The target is a DUF86 domain-containing protein from the DPANN group.

Target sequence: MQRKSSLFLSDILSSIDKIKTYTKDLTFNDFISSELHIDAVTRNFEIIGEAVSYLPKELIKTYSHIPWRTIKDLRNTVIHQYWKVDYEIEWEIIQNKLDELEEQIKEIIELEKKK

Starting nanobody, numbered sequentially along the chain: QVQLQESGGGLVQAGGSLRLSCAASGRTSDLFLMAWFRQTPGKEREFVAAINWKDGRPLYADSVKGRLTISRGNAKNTVSLQMNVLKPDDTAVYYCAAILIHFFSPTYYWGQGTQVTVSS

Backbone model:
């Protein structure tokens, strides 16, 4: 159980790093003009949401301060973007929210090692 | 909670202009975007324009580019939509929206809507 959880937590970190790498030199206009970047980022949000869905309920309860449902539902927000404004929301998440999530996941990995 | 009040709708001839306004009240300190959407009967609500509340950068739907201008209003926590060269296809109920992002979740607050009718 703990060993499988570590793999899914690592998948979350890997996908965050990929999103940050793919977007680090882009402006918003560069991003929304590039199907390649949109698809690559969207796929990695899907991976994050899928990884969260496999986390054990006990781990979710232990770290309930993290908004796990919101993170899992990110793929729903980014997969079926019907409005151009939804890309602004996605861009804000990429630019200003992923670092905090990354640090929270790293902290969980360290705390679970001590068990 | 954010409350939104639209104004400025009405009846106008094709080729004419209207200026819509929306005032936000309540918990407005964390506004991320203010936006305009529109809806015609039997169709889904569609995005028109948004303005980033932090940096003032506008965003427009392709269907309205060049004719509509979104800007911050003169009054506190207001947004305006200047609508020029109006066409009958612009006839719709126009909704103001305020968008906040809490963690990773966007929350939309909606106004009641204001009718714009463009006659030929």
């Amino acid at each position: 159980m703990q060993r499988k959880s570590s793999l899914f937590l690592s998948d979350i970190l890997s996908s965050i790093d990929k999103i940050k790498t793919y977007t680090k030199d882009l402006t918003f206009n560069d991003f929304i003009s590039s199907e390649l970047h949109i698809d690559a980022v969207t796929r990695n949000f899907e991976i994050i949401g899928e990884a969260v869905s496999y986390l054990p309920k006990e781990l979710i309860k232990t770290y309930s301060h993290i908004p796990w449902r919101t993170i899992k539902d990110l793929r729903n927000t980014v997969i079926h973007q019907y409005w151009k404004v939804d890309y602004e929301i996605e861009w804000e998440i990429i630019q200003n929210k992923l670092d905090e999530l990354e640090e929270q996941i790293k902290e969980i990995i360290e705390l679970e090692k001590k068990k | 909670q954010v409350q939104l009040q639209e104004s400025g709708g009405g009846l106008v001839q094709a080729g004419g202009s209207l200026r819509l306004s929306c005032a936000a009240s309540g918990r407005t300190s964390d506004l991320f975007l203010m936006a305009w959407f529109r809806q015609t009967p039997g169709k889904e609500r569609e995005f028109v324009a948004a303005i980033n509340w932090k940096d003032g950068r506008p965003l427009y739907a392709d269907s309205v580019k060049g004719r509509l201008t979104i800007s911050r209003g003169n009054a506190k926590n207001t947004v305006s939509l200047q609508m020029n060269v109006l066409k009958p296809d612009d006839t719709a109920v126009y909704y103001c929206a305020a968008i906040l992002i809490h963690f990773f979740s966007p929350t939309y607050y909606w106004g009641q809507g204001t009718q714009v009718t463009v006659s030929s």

All structures and binding effects described here are computed predictions, not experimental measurements.

## Trial 1

F32D+I99W+Y108F seemed highly unfavorable to predicted binding when placed in the parent, the best design so far and here the starting nanobody. In CDR1, F32 had packed against target E88, I89 and E92; aspartate formed a salt bridge with target K97 but sat near the like charge of E92. In CDR3, W99 added target V85 to its I89 contact, while F108, lacking a hydroxyl, lost the hydrogen bond to target D86 and all steady packing.

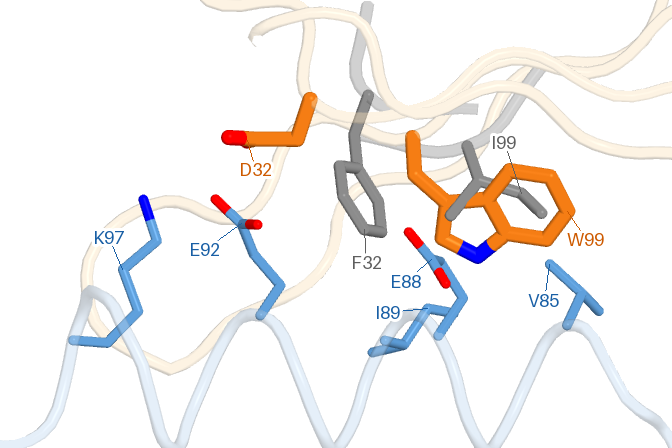
F32D and I99W near target V85, E88, I89, E92 and K97, with old side chains gray, new ones orange and target residues blue. Each close-up shows one of several predicted models, with close polar atoms joined by dashes; some don't hold up in repeat predictions, and the text doesn't count them.

## Trial 2

In the model, L33F+L59H+Y108K performed far worse than the parent. F33 packed more extensively on the target, and H59 in CDR2 traded packing on target K84 for a hydrogen bond to E88. However, K108 gave up target W83, D86 and I89 for Q81, and framework residues Y60 and D62 lost their polar bonds to target K84. These losses may have outweighed the gains.

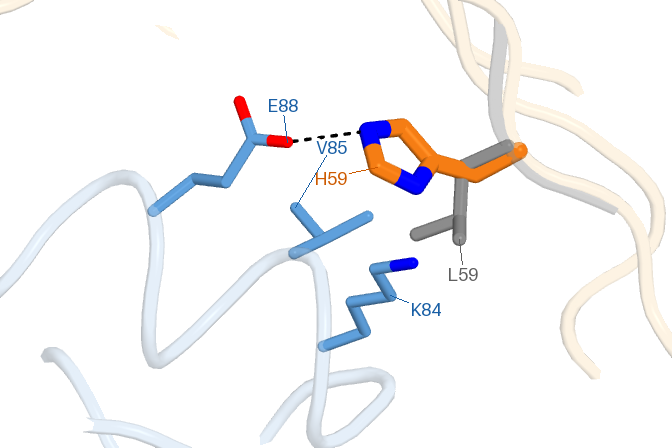
L59H near target K84, V85 and E88, with the old binder laid onto the new pose.

## Trial 3

The predicted effect of N52D+I101T+S105L was severely detrimental. The variant had no reliable pose, so only the old contacts offer clues. D52 put a negative charge where asparagine had grazed target E88, and threonine shrank a side chain that had packed on target I89 and E92. S105 had only brushed target T70.

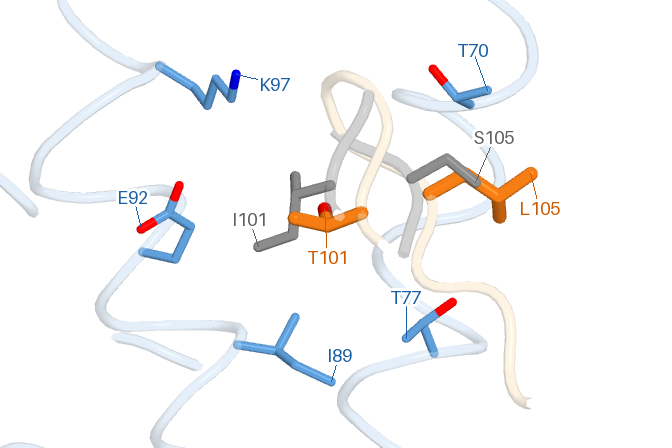
I101T and S105L near target T70, T77, I89, E92 and K97.

## Trial 4

L33R+F104Y+Y108H greatly weakened predicted binding, again leaving the pose uncertain. Binder F104 had occupied a largely hydrophobic patch including target I71, L74, I93 and L101, where an added hydroxyl might be costly to bury. The other swaps put a charge beside target V85 and E88 and removed the tyrosine bonded to target D86, so no single cause can be assigned.

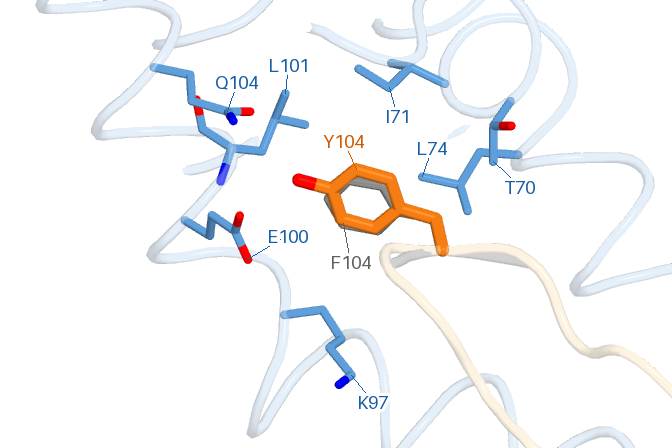
F104Y near target T70, I71, L74, K97, E100, L101 and Q104.

## Trial 5

CDR3 received I101L+F103Y+F104L, and the predicted outcome was an improvement. Binder F103 had touched only target P67. Tyrosine also packed against target K97, E100 and Q104, and hydrogen-bonded to Q104 and the backbone of target L101. The other two positions made fewer contacts than before: binder L101 retained target E92, and L104 retained target I71, I93 and K97. An aromatic ring with a polar tip plausibly suited this site, though the tyrosine was not tested alone. All three swaps were carried into the new parent.

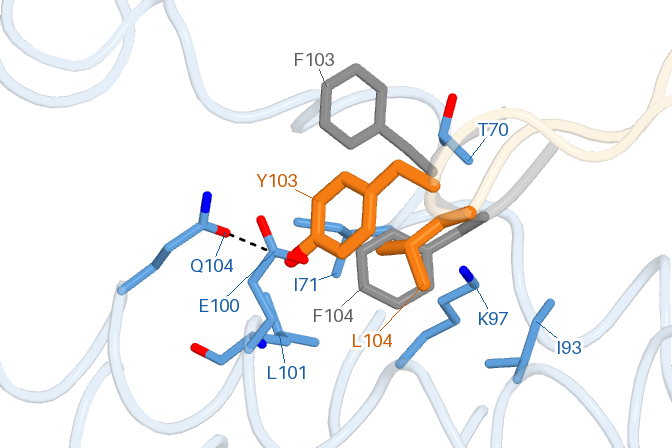
F104L and F103Y near target T70, I71, I93, K97, E100, L101 and Q104.

## Trial 6

One would expect F32S+L59I+I99R to bind much more weakly than the parent. R99 gained a salt bridge to target E88, and I59 exchanged target K84 for F28. Serine, however, was too small to reproduce the packing of F32 on target E88, I89 and E92. Binder Y60 and Y103 also each lost a hydrogen bond.

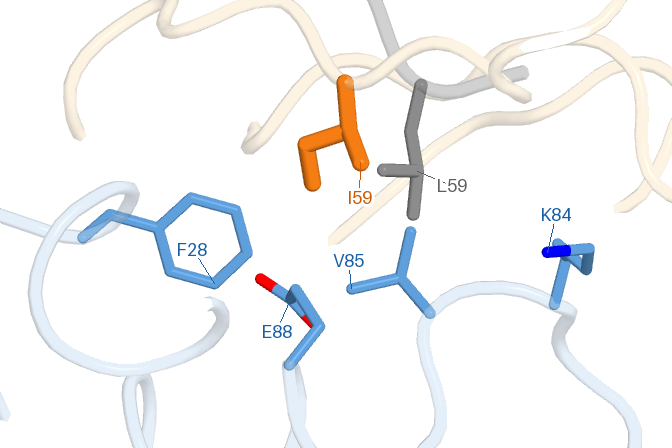
L59I near target F28, K84, V85 and E88.

## Trial 7

L33H+A50G+Y103N appeared strongly unfavorable to modelled binding. H33 shifted from target E88 to V85, and G50 gave up a marginal contact with V85. The largest visible loss was at N103, which only grazed target P67 and K97. Asparagine can form hydrogen bonds, but was probably too short to reach the tyrosine's partners.

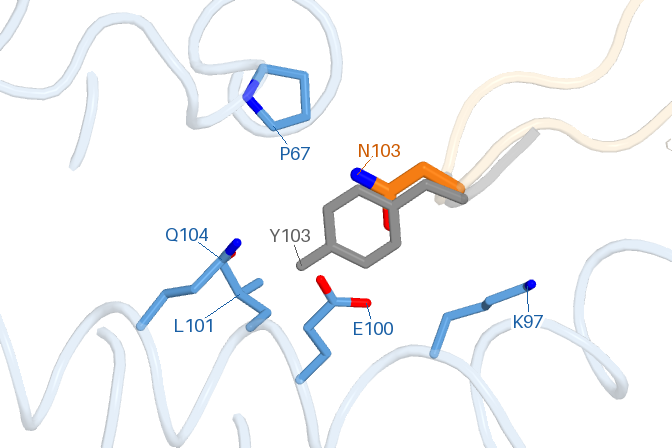
Y103N near target P67, K97, E100, L101 and Q104.

## Trial 8

L33S+L59Y+L104Q was predicted to perform far worse than the parent. S33 and Y59 both hydrogen-bonded to target E88, and Y59 packed broadly, but binder R57 lost its salt bridge to that glutamate. Q104 of the binder left target I71, gained T70 and L74, and made a backbone hydrogen bond with T77. Placing an amide in a hydrophobic patch may have cost more than the new bonds returned.

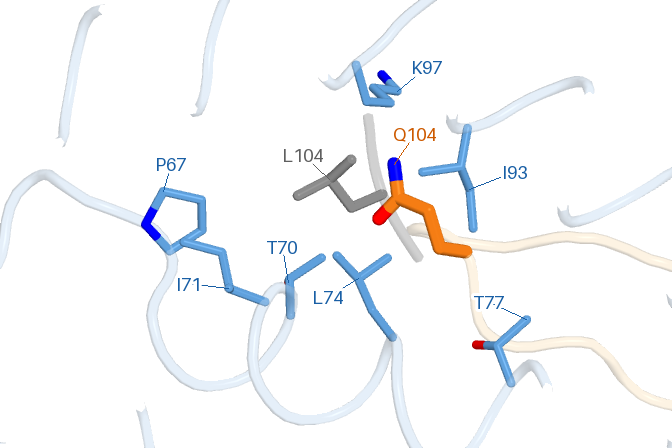
L104Q near target P67, T70, I71, L74, T77, I93 and K97.

## Trial 9

The computed effect of K54R+I99R+Y103F was very detrimental, and no dependable pose emerged. R54 preserved the charge that had paired with target E92, but R99 put a charge where isoleucine had packed on target V85 and I89. F103 lacked the hydroxyl available for the parent's hydrogen bonds. Either loss could have mattered.

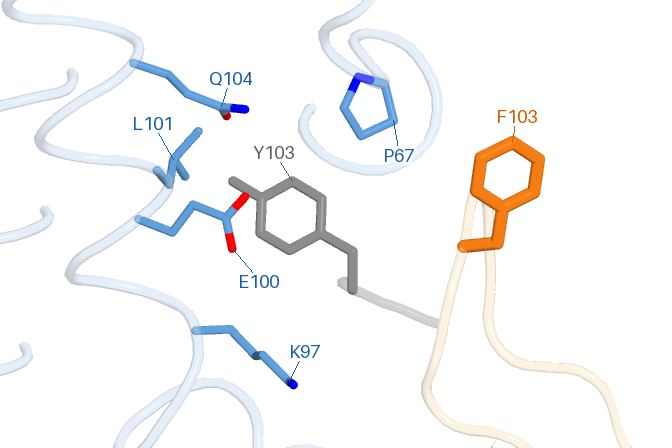
Y103F near target P67, K97, E100, L101 and Q104, with the variant laid onto the parent's pose.

## Trial 10

L33I+L104F+S105N weakened predicted binding. I33 added target V85, and N105 packed on target T70 where serine had hydrogen-bonded. The restored F104 covered more of the hydrophobic patch, yet neighboring Y103 lost its packing on target K97 and Q104 and its bond to the target L101 backbone. The adjacent rings may have competed for room, which would explain why the smaller leucine suited a parent carrying Y103.

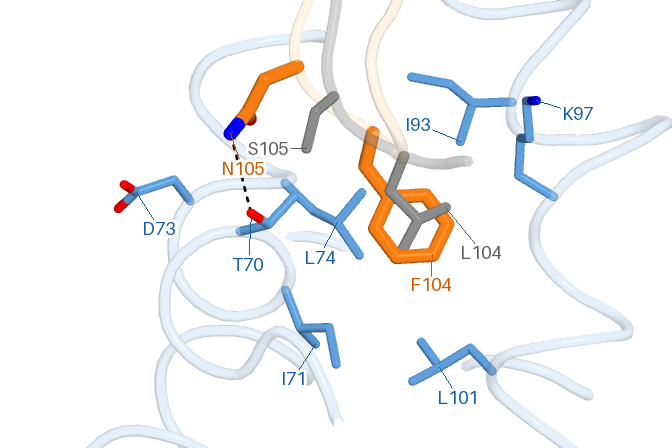
L104F and S105N near target T70, I71, D73, L74, I93, K97 and L101.

## Trial 11

The binder was given K54S+L101F+Y103K, and the predicted result was a steep decline. F101 extended its packing from target E92 to I89, I93 and K97. Against that, S54 lost the salt bridge to target E92, and K103 merely brushed target H65 and P67. Extra packing apparently could not replace both lost anchors.

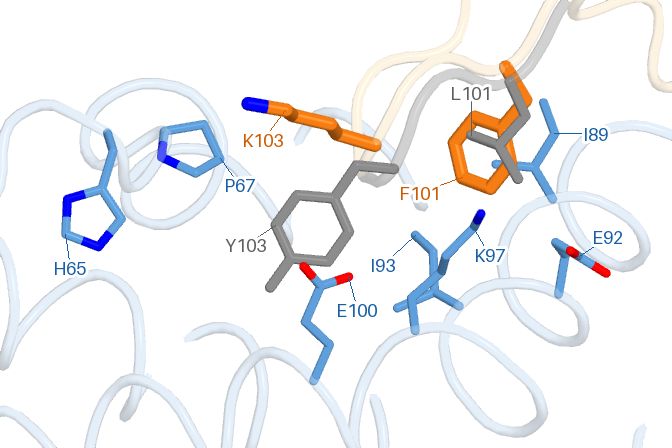
Y103K and L101F near target H65, P67, I89, E92, I93, K97 and E100.

## Trial 12

F32R+K54R+L101T would be expected to bind far more weakly than the parent. All three original side chains had packed on target E92. Arginines might seem suited to an acidic surface, but the model could not place this variant with confidence. Loss of hydrophobic packing or crowding of positive charges are possible reasons.

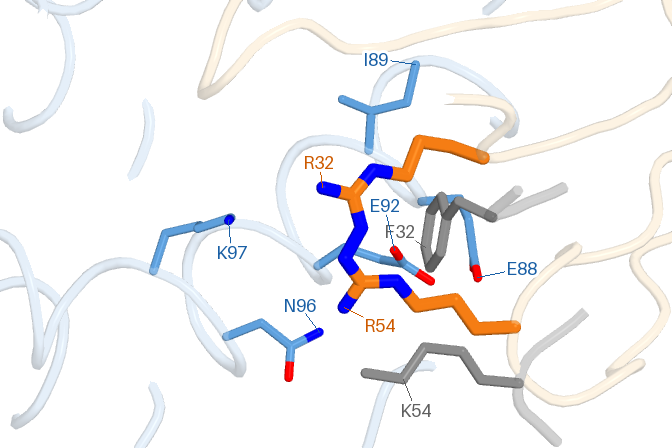
F32R and K54R near target E88, I89, E92, N96 and K97.

## Trial 13

S29F+S105N+Y108R seemed favorable to predicted binding. Y108 had packed on target V85 and I89 and hydrogen-bonded to D86. Arginine instead formed a salt bridge with D86, packed on target H80, and hydrogen-bonded to the backbone of target T77 and V78. Its guanidinium group can serve an acid and backbone carbonyls at once, making it the likeliest contributor, although it was not isolated. N105 replaced a hydrogen bond to target T70 with packing, position 29 had no steady contact before or after, and framework W110 gained packing on target W83. All three swaps passed into the new parent.

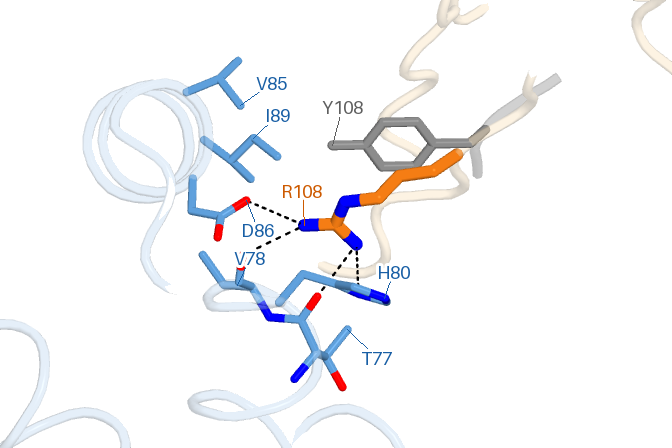
Y108R near target T77, V78, H80, V85, D86 and I89.

## Trial 14

Against the target, I99L+Y103K+P106S performed far worse than the parent in the model. L99 lost target V85, K103 hardly reached the target, and S106 kept target I89 but lost T77. Binder R108, though unchanged, lost its contacts with target T77, V78 and H80. The rigid proline may have helped hold CDR3 in position.

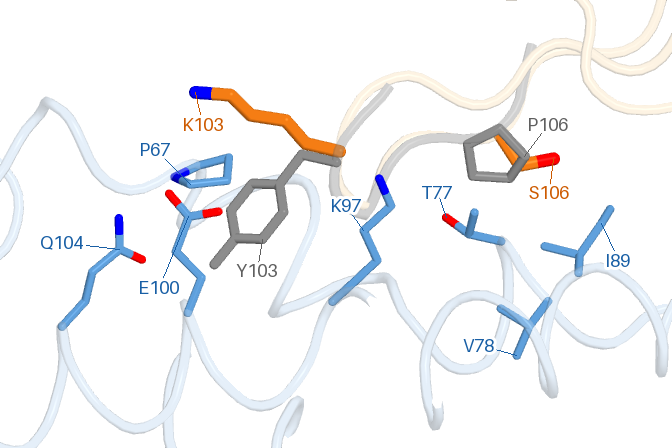
Y103K and P106S near target P67, T77, V78, I89, K97, E100 and Q104.

## Trial 15

The effect of L33H+R57L+P106N on predicted binding was sharply detrimental. The swaps altered packing residues facing target E88, T77 and I89, and removed the charge behind the R57 salt bridge to target E88. Without a credible pose, their contributions could not be separated.

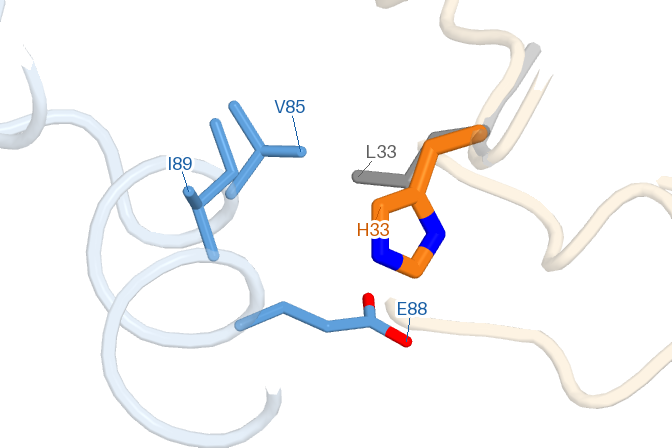
L33H near target V85, E88 and I89, with the variant laid onto the parent's pose.

## Trial 16

L101F+Y103R+P106F substantially weakened modelled binding. F101 added target I93 and K97, and F106 preserved the proline's contacts, although binder R108 lost its bond to target T77. R103 formed a salt bridge with target E100 but gave up the tyrosine's packing and hydrogen bonds, suggesting that charge pairing alone was a poor substitute.

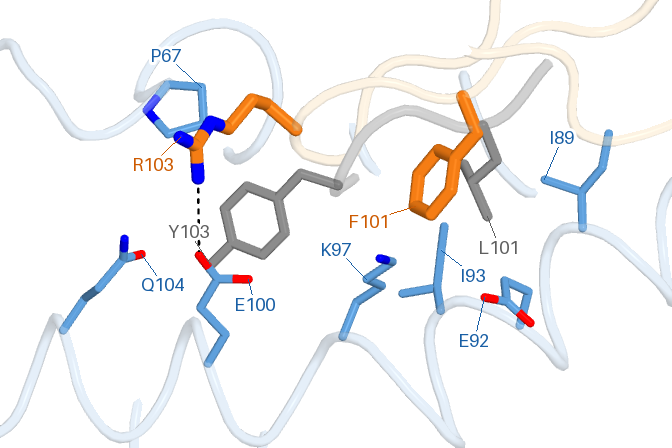
Y103R and L101F near target P67, I89, E92, I93, K97, E100 and Q104.

## Trial 17

With F32N+L101R+L104V, the predicted outcome was a large decline and an unresolved pose. Two hydrophobic side chains that had packed on target E92 became polar or charged, and the one facing target I71 and I93 was shortened. Together they probably removed too much nonpolar surface.

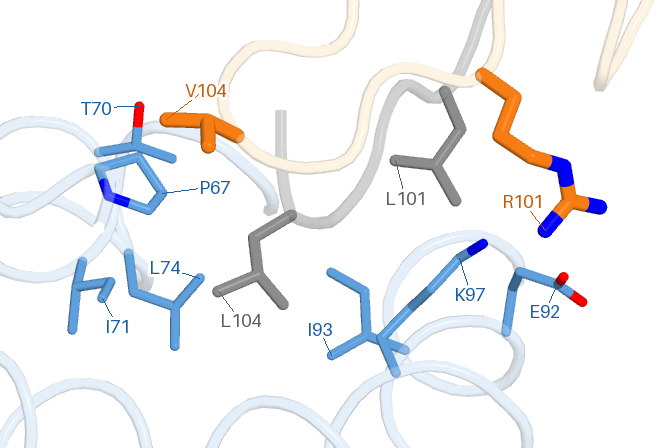
L104V and L101R near target P67, T70, I71, L74, E92, I93 and K97, with the variant laid onto the parent's pose.

## Trial 18

One would expect L33Y+Y103T+L104V to bind much less tightly than the parent. Y33 gained packing on target V85 and a hydrogen bond to E88, while binder N52 lost its own bond to E88. T103 made only glancing contacts, and V104 exchanged target I71 and K97 for L74. Shortening both CDR3 side chains likely loosened the loop's hold.

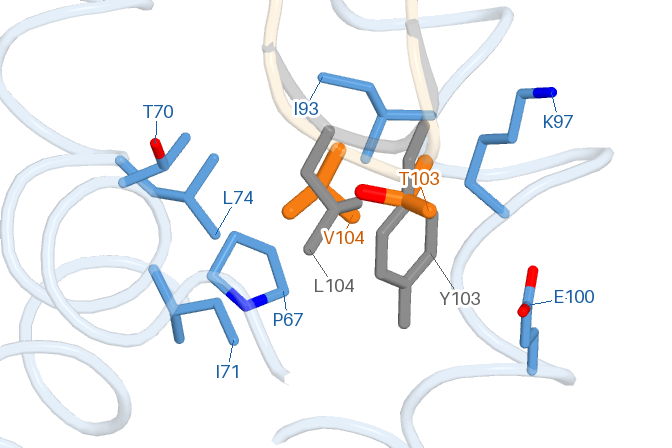
L104V and Y103T near target P67, T70, I71, L74, I93, K97 and E100.

## What the predictions favor

The best design came from trial 13. It carried S29F+I101L+F103Y+F104L+S105N+Y108R, had a confidently modelled interface, and was predicted to bind far better than the starting nanobody.

Final sequence: QVQLQESGGGLVQAGGSLRLSCAASGRTFDLFLMAWFRQTPGKEREFVAAINWKDGRPLYADSVKGRLTISRGNAKNTVSLQMNVLKPDDTAVYYCAAILLHYLNPTRYWGQGTQVTVSS

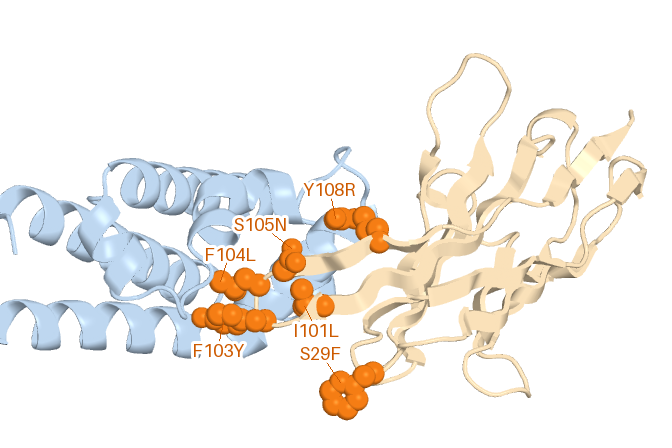
The final complex, with the target pale blue, the binder pale orange and side chains that differ from the start as orange spheres.

Because swaps always came in groups, preferences at single positions remain inferences. In CDR3, the predictions favor tyrosine at 103, long enough to pack and to hydrogen-bond with target Q104 and the target L101 backbone. Beside it they favor a medium hydrophobe, leucine at 104, against target I71 and I93. At 108 they favor arginine, joining target D86 to the backbone of T77 and V78, with P106 retained nearby.

Around target V85, E88, I89 and E92, the favored binder combines hydrophobic packing from F32, L33, I99 and L101 with salt bridges from K54 and R57. Its framework also contributes: F37, R45, F47 and W110 meet target W83, while Y60 and D62 hold target K84.

The predictions argue against replacing Y103, making the hydrophobic positions polar or charged, and placing acids near target E88 or E92. They also caution against adding a contact that displaces a neighbor's, since variants with new bonds or broader packing repeatedly fared worse when established contacts were lost.